# Editing a nanobody against a halobacterial PRC-barrel protein

The target was a PRC-barrel domain-containing protein from Halobacteria. Its binding site combined an exposed strand with neighbouring loops that carried both acidic and basic side chains.

Target sequence: MCATFTAEDEGKDVVNDNGDQIGIVTEVDAGTAYVDPDPNVTDTFKSQLGWGDADEEAYPLDENNVKAVTDREIRLKRL

Starting nanobody: QVQLQESGGGLVQPGGSLRLSCAASGSISNFDEMGWYRQAPGKQREQVATITSGGSTDYADSVKGRFTISRDNAKNTVYLQMNSLKPEDTAVYYCNADNFNLPPGESESWGQGTQVTVSS

Predicted complex (target, then binder):
């Protein structure tokens, strides 16, 4: 059984391995966290996360890119 | 790739203490960061404590004041001293080591995990 996100994860910052903010969780639906990317995130980095498709207000976060969570943050693996 | 082996887990009463050890198959002085993470069933993996090669530490808010991470380069071992244990500390605890000189996806080593259960 895969780990899932819950409504308690809404509003958490999504950060890269260095701690730089890349977005914020706006909604958790059916165990999936949806992220509104920070405007400064490069197209290359979005592509590495699978966020290269059409203009969207929020993108699903692939749990395979997640290293760990805290009470305030979702920390991503090095990409 | 360095192999990591955790030990020291077990069953303990609330308020008790455990000391986890993470023995590396090679020198730990080459890793930029080592740390402890934990995962309870059905939950995302949580960062518990980390220590850098320079000795800087970082702790999850839920464990500050109760847990202490340390390293012994001569023994190639990282420790987690866990005091004042609570039932919510119950999880599988994993050791992680990260060498930033290696490419992403190849830079980390994880142990197999050791179970910690806090129950009266």
């Amino acid at each position: 059984m895969c780990a899932t996100f819950t409504a308690e994860d809404e509003g958490k910052d999504v950060v890269n391995d260095n701690g730089d903010q890349i977005g914020i969780v706006t909604e958790v639906d059916a165990g999936t966290a949806y992220v509104d990317p920070d405007p400064n995130v490069t197209d290359t980095f979005k592509s590495q996360l699978g966020w290269g498709d059409a203009d969207e207000e929020a993108y699903p976060l692939d749990e395979n890119n997640v290293k760990a969570v805290t009470d305030r943050e979702i920390r991503l693996k090095r990409l | 790739q360095v192999q990591l082996q955790e030990s020291g887990g077990g069953l303990v009463q609330p308020g008790g203490s455990l000391r986890l050890s993470c023995a590396a198959s090679g020198s730990i002085s080459n890793f930029d960061e080592m740390g402890w993470y934990r995962q309870a069933p059905g939950k995302q993996r949580e960062q518990v404590a980390t220590i850098t090669s320079g000795g800087s530490t970082d702790y999850a808010d839920s464990v500050k004041g109760r847990f202490t991470i340390s390293r012994d380069n001569a023994k190639n071992t990282v420790y987690l001293q866990m005091n004042s244990l609570k039932p919510e500390d119950t999880a599988v605890y994993y050791c992680n080591a990260d060498n930033f000189n290696l490419p992403p996806g190849e830079s980390e080593s994880w142990g197999q995990g050791t179970q910690v259960t806090v129950s009266s």

All structures and binding outcomes here were predicted computationally, not measured. Numbering is sequential along each chain and follows no antibody scheme.

At the start, framework residues R45 and Q47 formed backbone hydrogen bonds with target V69, while Q44 rested against target A3, T4, F5 and V69. Binder Y37 and W110 lay against target K67, which formed a salt bridge with binder E108. CDR3 reached target R78 and L79. Each step below edited the best design so far, called the parent.

## CDR3 beside target D17, N18 and R78

Step 1, F100R, was predicted to improve binding. The phenylalanine had only grazed target R78. Arginine formed a salt bridge with target D17 and a hydrogen bond to N18, and its backbone bonded to R78. Reaching this polar patch with a long, positive side chain probably outweighed the like charges of target R75 and R78 nearby. This variant became the parent.

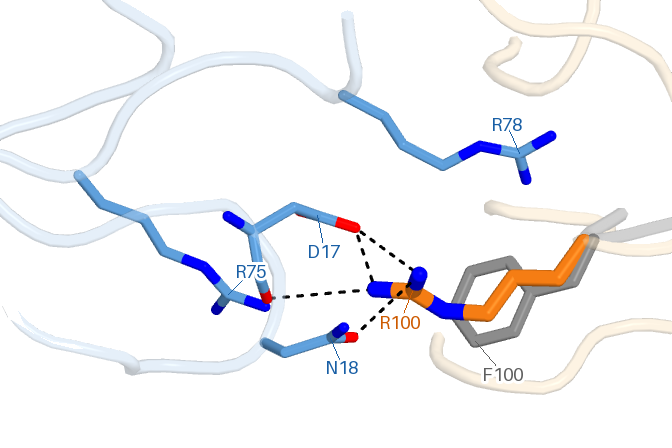
F100R near target D17, N18, R75 and R78, with the old side chain in gray, the new one in orange and target residues in blue. Only one of the repeated predictions is pictured each time, with dashes for its possible hydrogen bonds; the discussion ignores those that don't recur across predictions.

Step 2 combined L102K, P103G and E108D and was predicted to be neutral. K102 kept the backbone hydrogen bond to target R78 and added packing, but brought a like charge close. The shorter D108 still paired with target K67. Elsewhere, binder R100 lost its links to target D17 and N18, and binder D61 its salt bridge with target R72. The parent was retained.

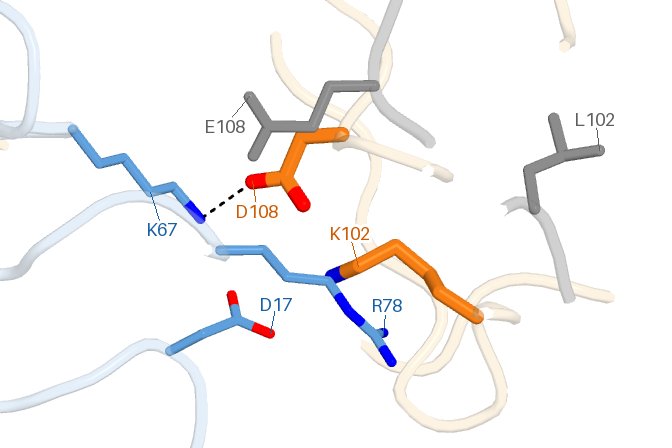
E108D and L102K with target D17, K67 and R78.

In step 3, R100S, P104A and S107D left predicted affinity about the same and were not kept. Serine gave up the arginine's bonds, and A104 touched target R78 but no longer L79. D107, however, gained a salt bridge with R78, which may have compensated.

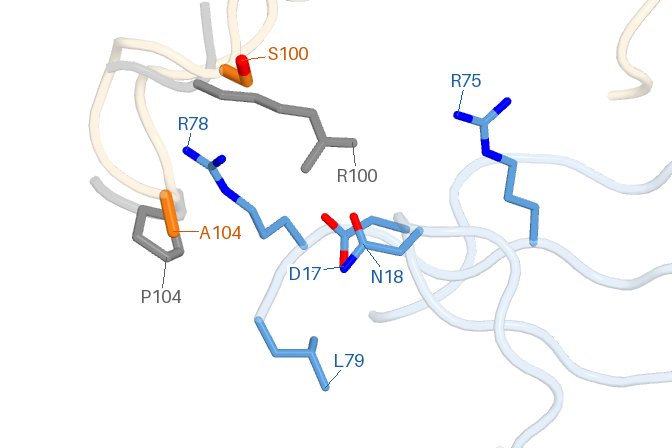
R100S and P104A with target D17, N18, R75, R78 and L79.

Step 4, with D98A, R100F and P104I, was predicted to destabilize the complex greatly. The variant could not be placed reliably, so its contacts were unknown. Losing R100 was unlikely to be the whole explanation, since the starting design had docked with phenylalanine there. Removing the acid beside target D17 did not rescue the combination.

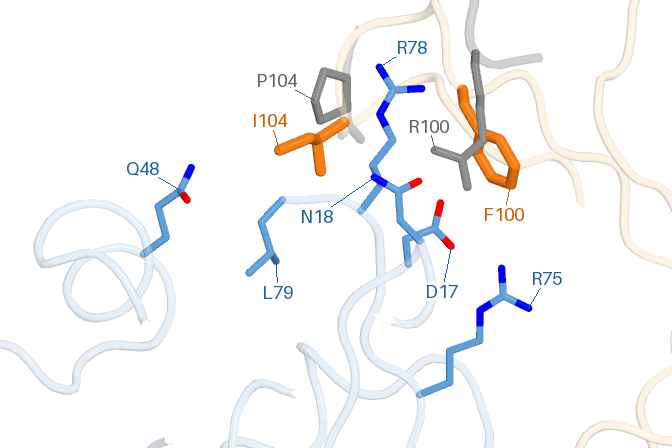
R100F and P104I overlaid on the parent's pose, with target D17, N18, R75, R78 and L79.

Step 5 introduced P103K, G105K and S107V, and predicted affinity was lower. Neither lysine found a lasting partner, and valine only brushed target R78. Binder D98 gained a salt bridge with R78, but that arginine lost its backbone bonds from binder R100 and L102 and its packing with P104. The loop may have shifted unfavorably.

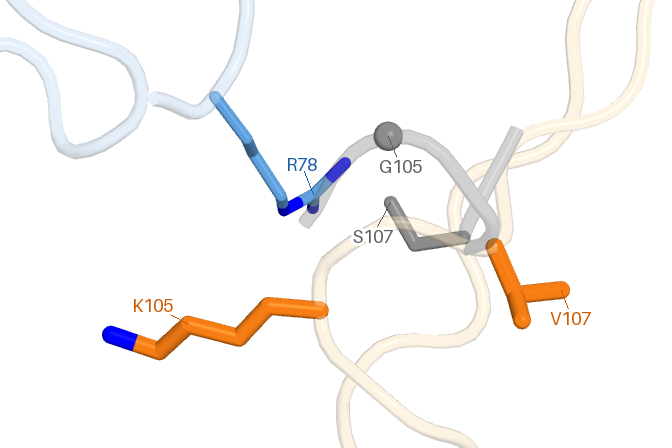
S107V and G105K with target R78.

The step 6 variant, D98L with P103G and G105L, was predicted to bind far more weakly. No dependable binding geometry emerged. These positions had offered little favorable contact in the parent, so the contacts did not explain the loss. Changing a rigid proline and a flexible glycine could have altered the loop's shape.

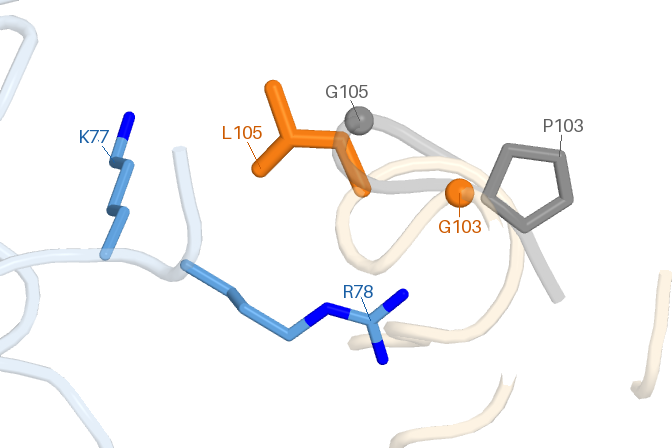
P103G and G105L overlaid on the parent's pose, with target K77 and R78.

Step 7 tried L102Y, P104Y and S107Y, a set predicted to be neutral. Y107 settled against target R78, whereas Y102 and Y104 gave up their predecessors' contacts. Salt bridges from binder E33 to target R75 and binder D61 to target R72 also disappeared. Aromatic rings pair well with arginine, so Y107 may have offset the losses. The parent still carried only F100R.

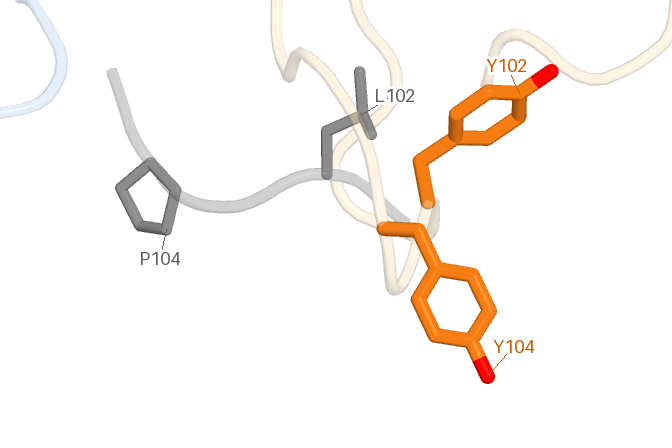
P104Y and L102Y, with the parent overlaid on the new pose and no target residue near enough to draw.

## CDR2 at target T70, and CDR3 between K67 and R78

Step 8 brought together D58F, D98E and S107N and was predicted to stabilize the complex. In CDR2, F58 rested on target T70, where aspartate had made no lasting contact. E98, longer by a methylene, reached target K67 for a salt bridge while staying near D17. N107 sat more closely against target R78 than serine had. Binder E33 lost its salt bridge with target R75. No edit could be credited alone, and all three entered the parent.

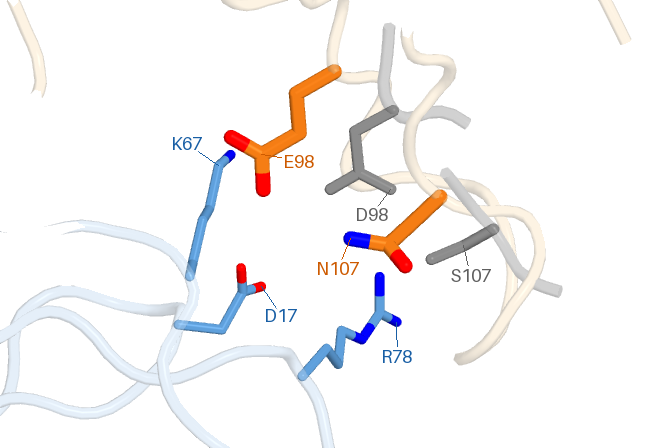
D98E and S107N with target D17, K67 and R78.

Step 9, L102I alone, was predicted to impair binding. The backbone hydrogen bond to target R78 survived, so the contacts offered no explanation. Isoleucine branches closer to the backbone than leucine and may have suited the loop less well.

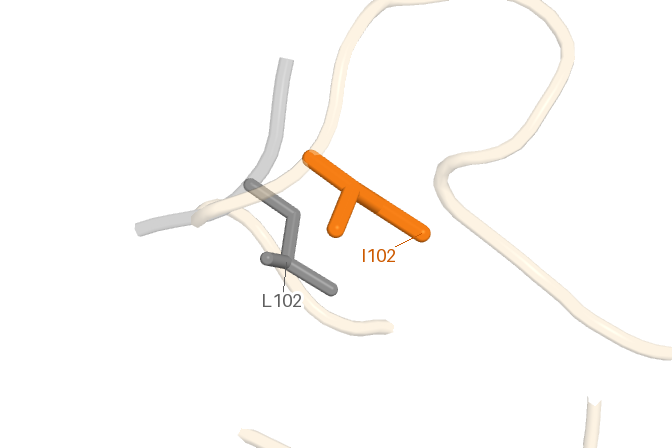
L102I, with no target residue near enough to draw.

With F58L, R100K and E108W in step 10, predicted affinity was much lower. L58 left target T70 and only skimmed R72, while K100 held no steady contact. W108 lay against target K67 but could not replace the salt bridge. Framework residues Y37 and R45 lost contacts with K67, and Q44 with target T4, suggesting a disturbance well beyond the edited positions.

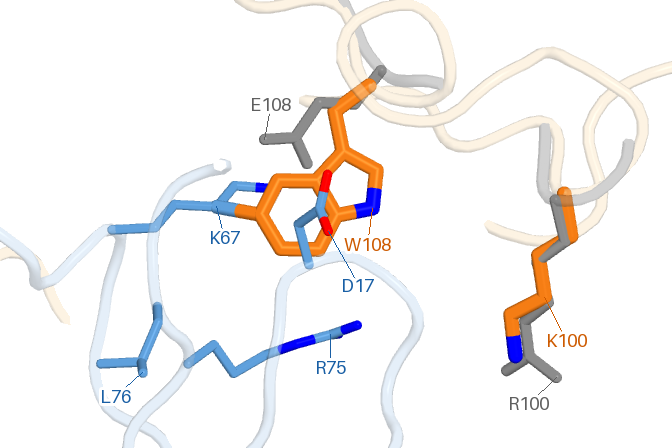
R100K and E108W with target D17, K67, R75 and L76, the parent overlaid on the new pose.

Step 11, the single edit N107K, was predicted to be strongly deleterious. Lysine still lay against target R78, but now placed a positive charge beside it, and binder L102 lost its backbone bond to that residue. Repulsion was the likely cause, consistent with the tolerance for aspartate and tyrosine here in earlier combinations.

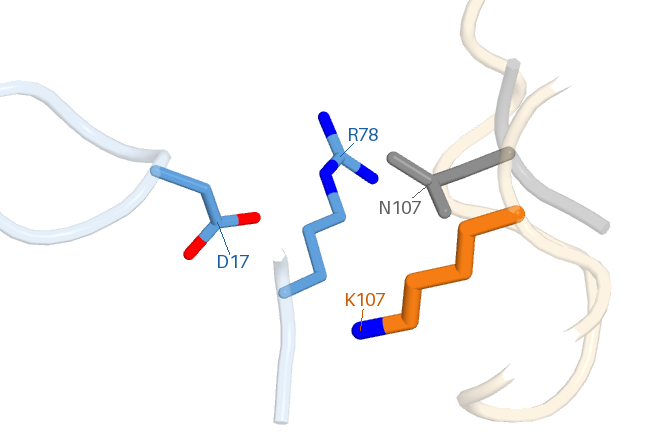
N107K with target D17 and R78.

Step 12 combined F58H, L102D and P104Y and was predicted to impair binding severely. All three positions disengaged, 58 from target T70, 102 from R78, and 104 from R78 and L79. Binder R100 also lost its backbone bond to R78, and Q44 its contact with target T4. Unlike in step 7, no new packing appeared that might have compensated.

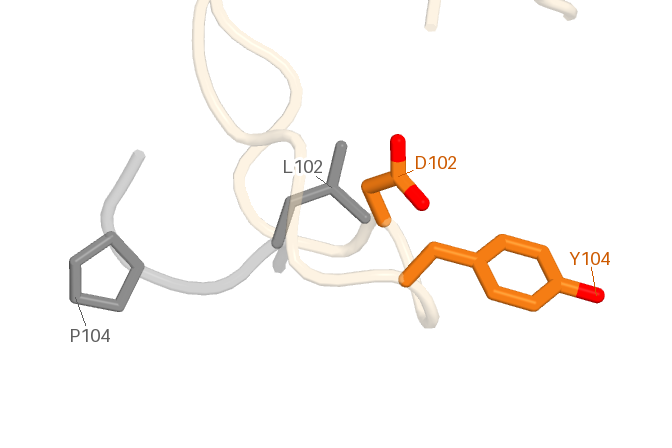
P104Y and L102D, with the parent overlaid on the new pose and no target residue within drawing range.

In step 13, the variant with R100D, P103D and P104Y was predicted to bind more weakly. D100 formed a salt bridge with target R78 but also sat near the acidic D17, illustrating the difficulty of a patch with mixed charges. Neither D103 nor Y104 held on to the target, so lost packing against R78 and L79 may have contributed.

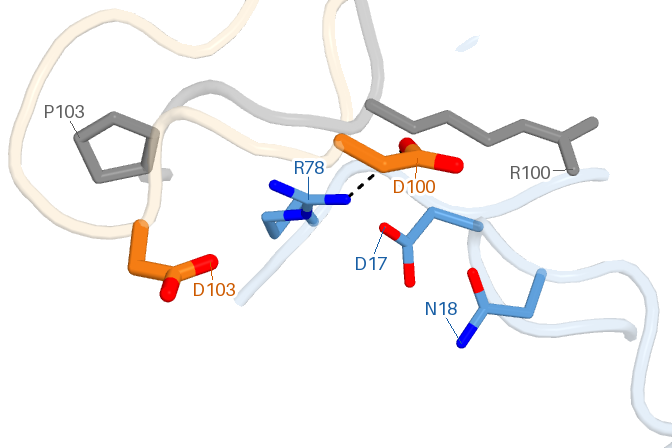
R100D and P103D with target D17, N18 and R78.

## The base and tip of CDR3

Step 14, made up of E98A, P104Y and E108Y, was predicted to be highly destabilizing. It yielded no reliable placement on the target. The edits removed the acids that had paired with target K67 and enlarged the residue facing R78 and L79. Either change could have mattered.

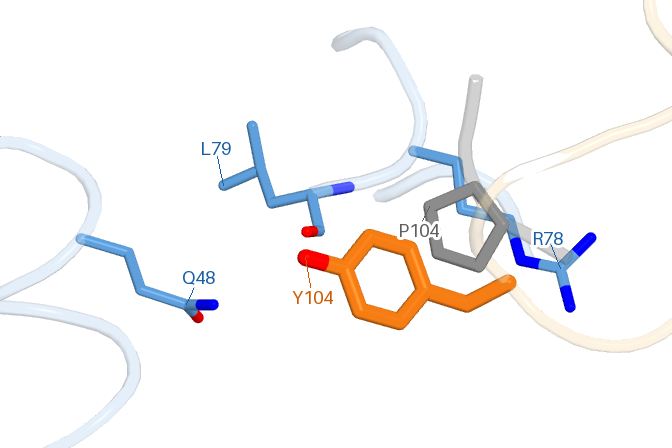
P104Y overlaid on the parent's pose, with target Q48, R78 and L79.

After R100D, P104K and E108R in step 15, predicted affinity was far lower. The bound arrangement was too uncertain to interpret. Judging from the parent, R108 would have faced target K67 and K104 would have faced target R78, plausibly causing repulsion at both the base and the tip of the loop.

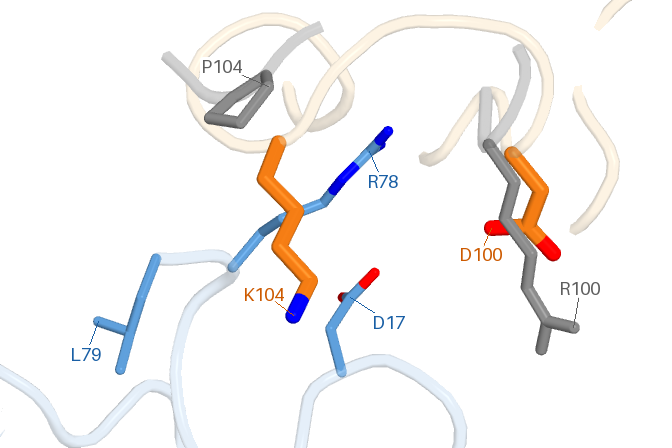
R100D and P104K overlaid on the parent's pose, with target D17, R78 and L79.

Step 16 introduced P104A, E106L and E108D and was predicted to be beneficial. Alanine preserved the packing against target R78 and L79, and D108 kept the salt bridge with target K67 while also nestling against it. Position 106 made no steady contact before or after. Binder R100 came near the like charge of R78 again. A closer fit at K67 may have helped, but P104A and E108D had each appeared in neutral combinations, so the source of the gain remained uncertain. All three edits were carried forward.

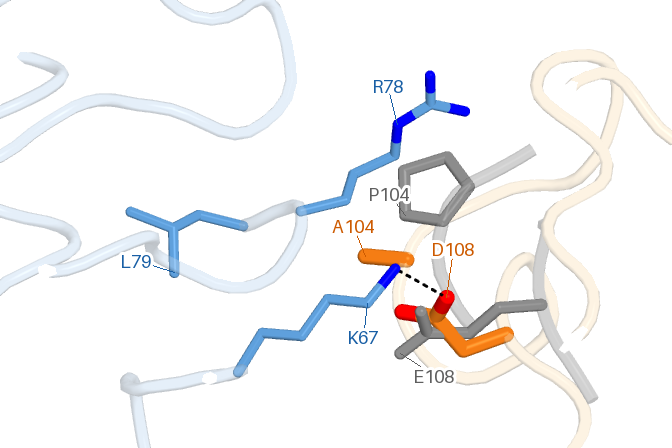
P104A and E108D with target K67, R78 and L79.

Step 17 restored starting residues through F58D, R100F and A104P, and the variant was predicted to bind much more weakly. D58 lost target T70. F100 kept the backbone bond to target R78 but lacked the arginine's salt bridge and hydrogen bonds at D17 and N18. Proline packed much as alanine had, making the other two edits the likelier causes. At target K67, binder D108 lost its packing, while E98 regained a salt bridge absent from the parent.

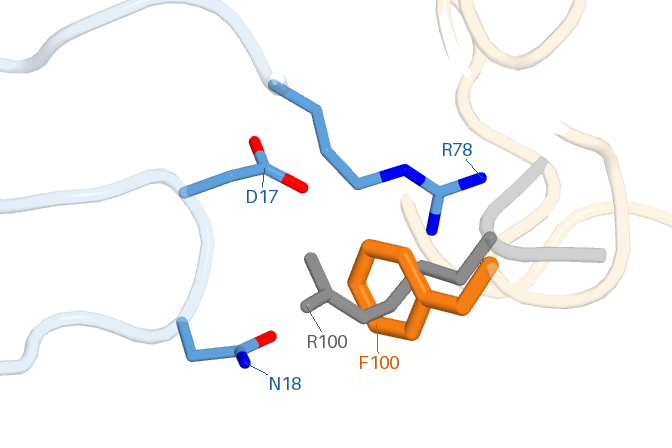
R100F with target D17, N18 and R78.

Step 18, with R100W, N107D and D108N, was predicted to destabilize the complex greatly. Tryptophan gave up target D17 and N18 and hardly reached R78. N108 offered target K67 a hydrogen bond in place of a salt bridge, and binder A104 slipped off target L79. New salt bridges from D107 to target R78 and from E98 to target K67 apparently could not make up the difference.

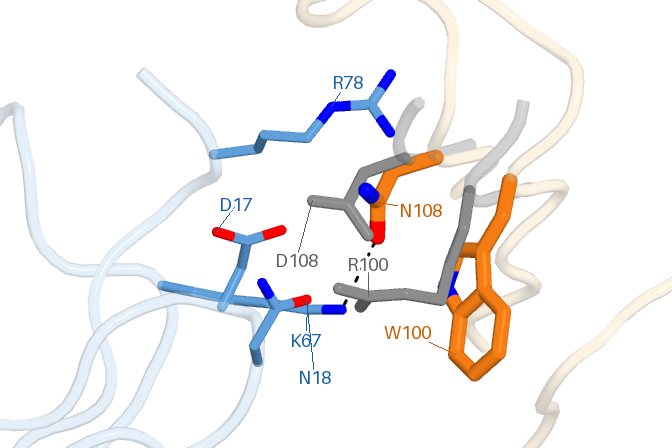
R100W and D108N with target D17, N18, K67 and R78.

## The whole interface

The best design came from step 16 and was predicted to bind far more tightly than the start. It carried D58F, D98E, F100R, P104A, E106L, S107N and E108D.

Final nanobody: QVQLQESGGGLVQPGGSLRLSCAASGSISNFDEMGWYRQAPGKQREQVATITSGGSTFYADSVKGRFTISRDNAKNTVYLQMNSLKPEDTAVYYCNAENRNLPAGLNDSWGQGTQVTVSS

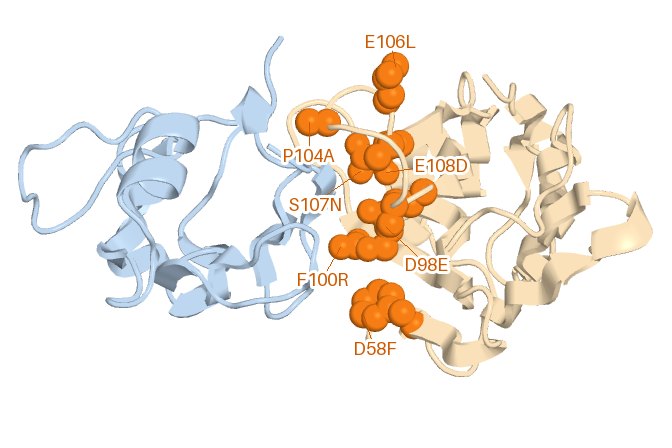
The whole final complex, with the target in pale blue, the binder in pale orange and side chains that differ from the start as orange spheres.

The predictions favored a binder whose framework followed the target strand, with R45 and Q47 bonded to the backbone of target V69, Q44 against the target's N-terminal loop, and D61 paired with target R72. They also favored phenylalanine at binder 58 against target T70, although that edit was never tested alone.

Target K67 was best served by aromatic packing from binder Y37 and W110, a hydrogen bond from N96 and an acid at 108. Every variant lacking an acid at binder 98 or 108 was predicted to bind far more weakly, though each carried other edits too.

At binder 100, the predictions favored arginine reaching target D17 and N18. Around target R78 and L79, they favored leucine at 102, a compact alanine or proline at 104, and an uncharged residue such as asparagine at 107. The clearest things to avoid were lysine at 107 and isoleucine at 102. Bulky residues at 104 never appeared in an improved design, and an added salt bridge did not ensure higher predicted affinity when other contacts were lost.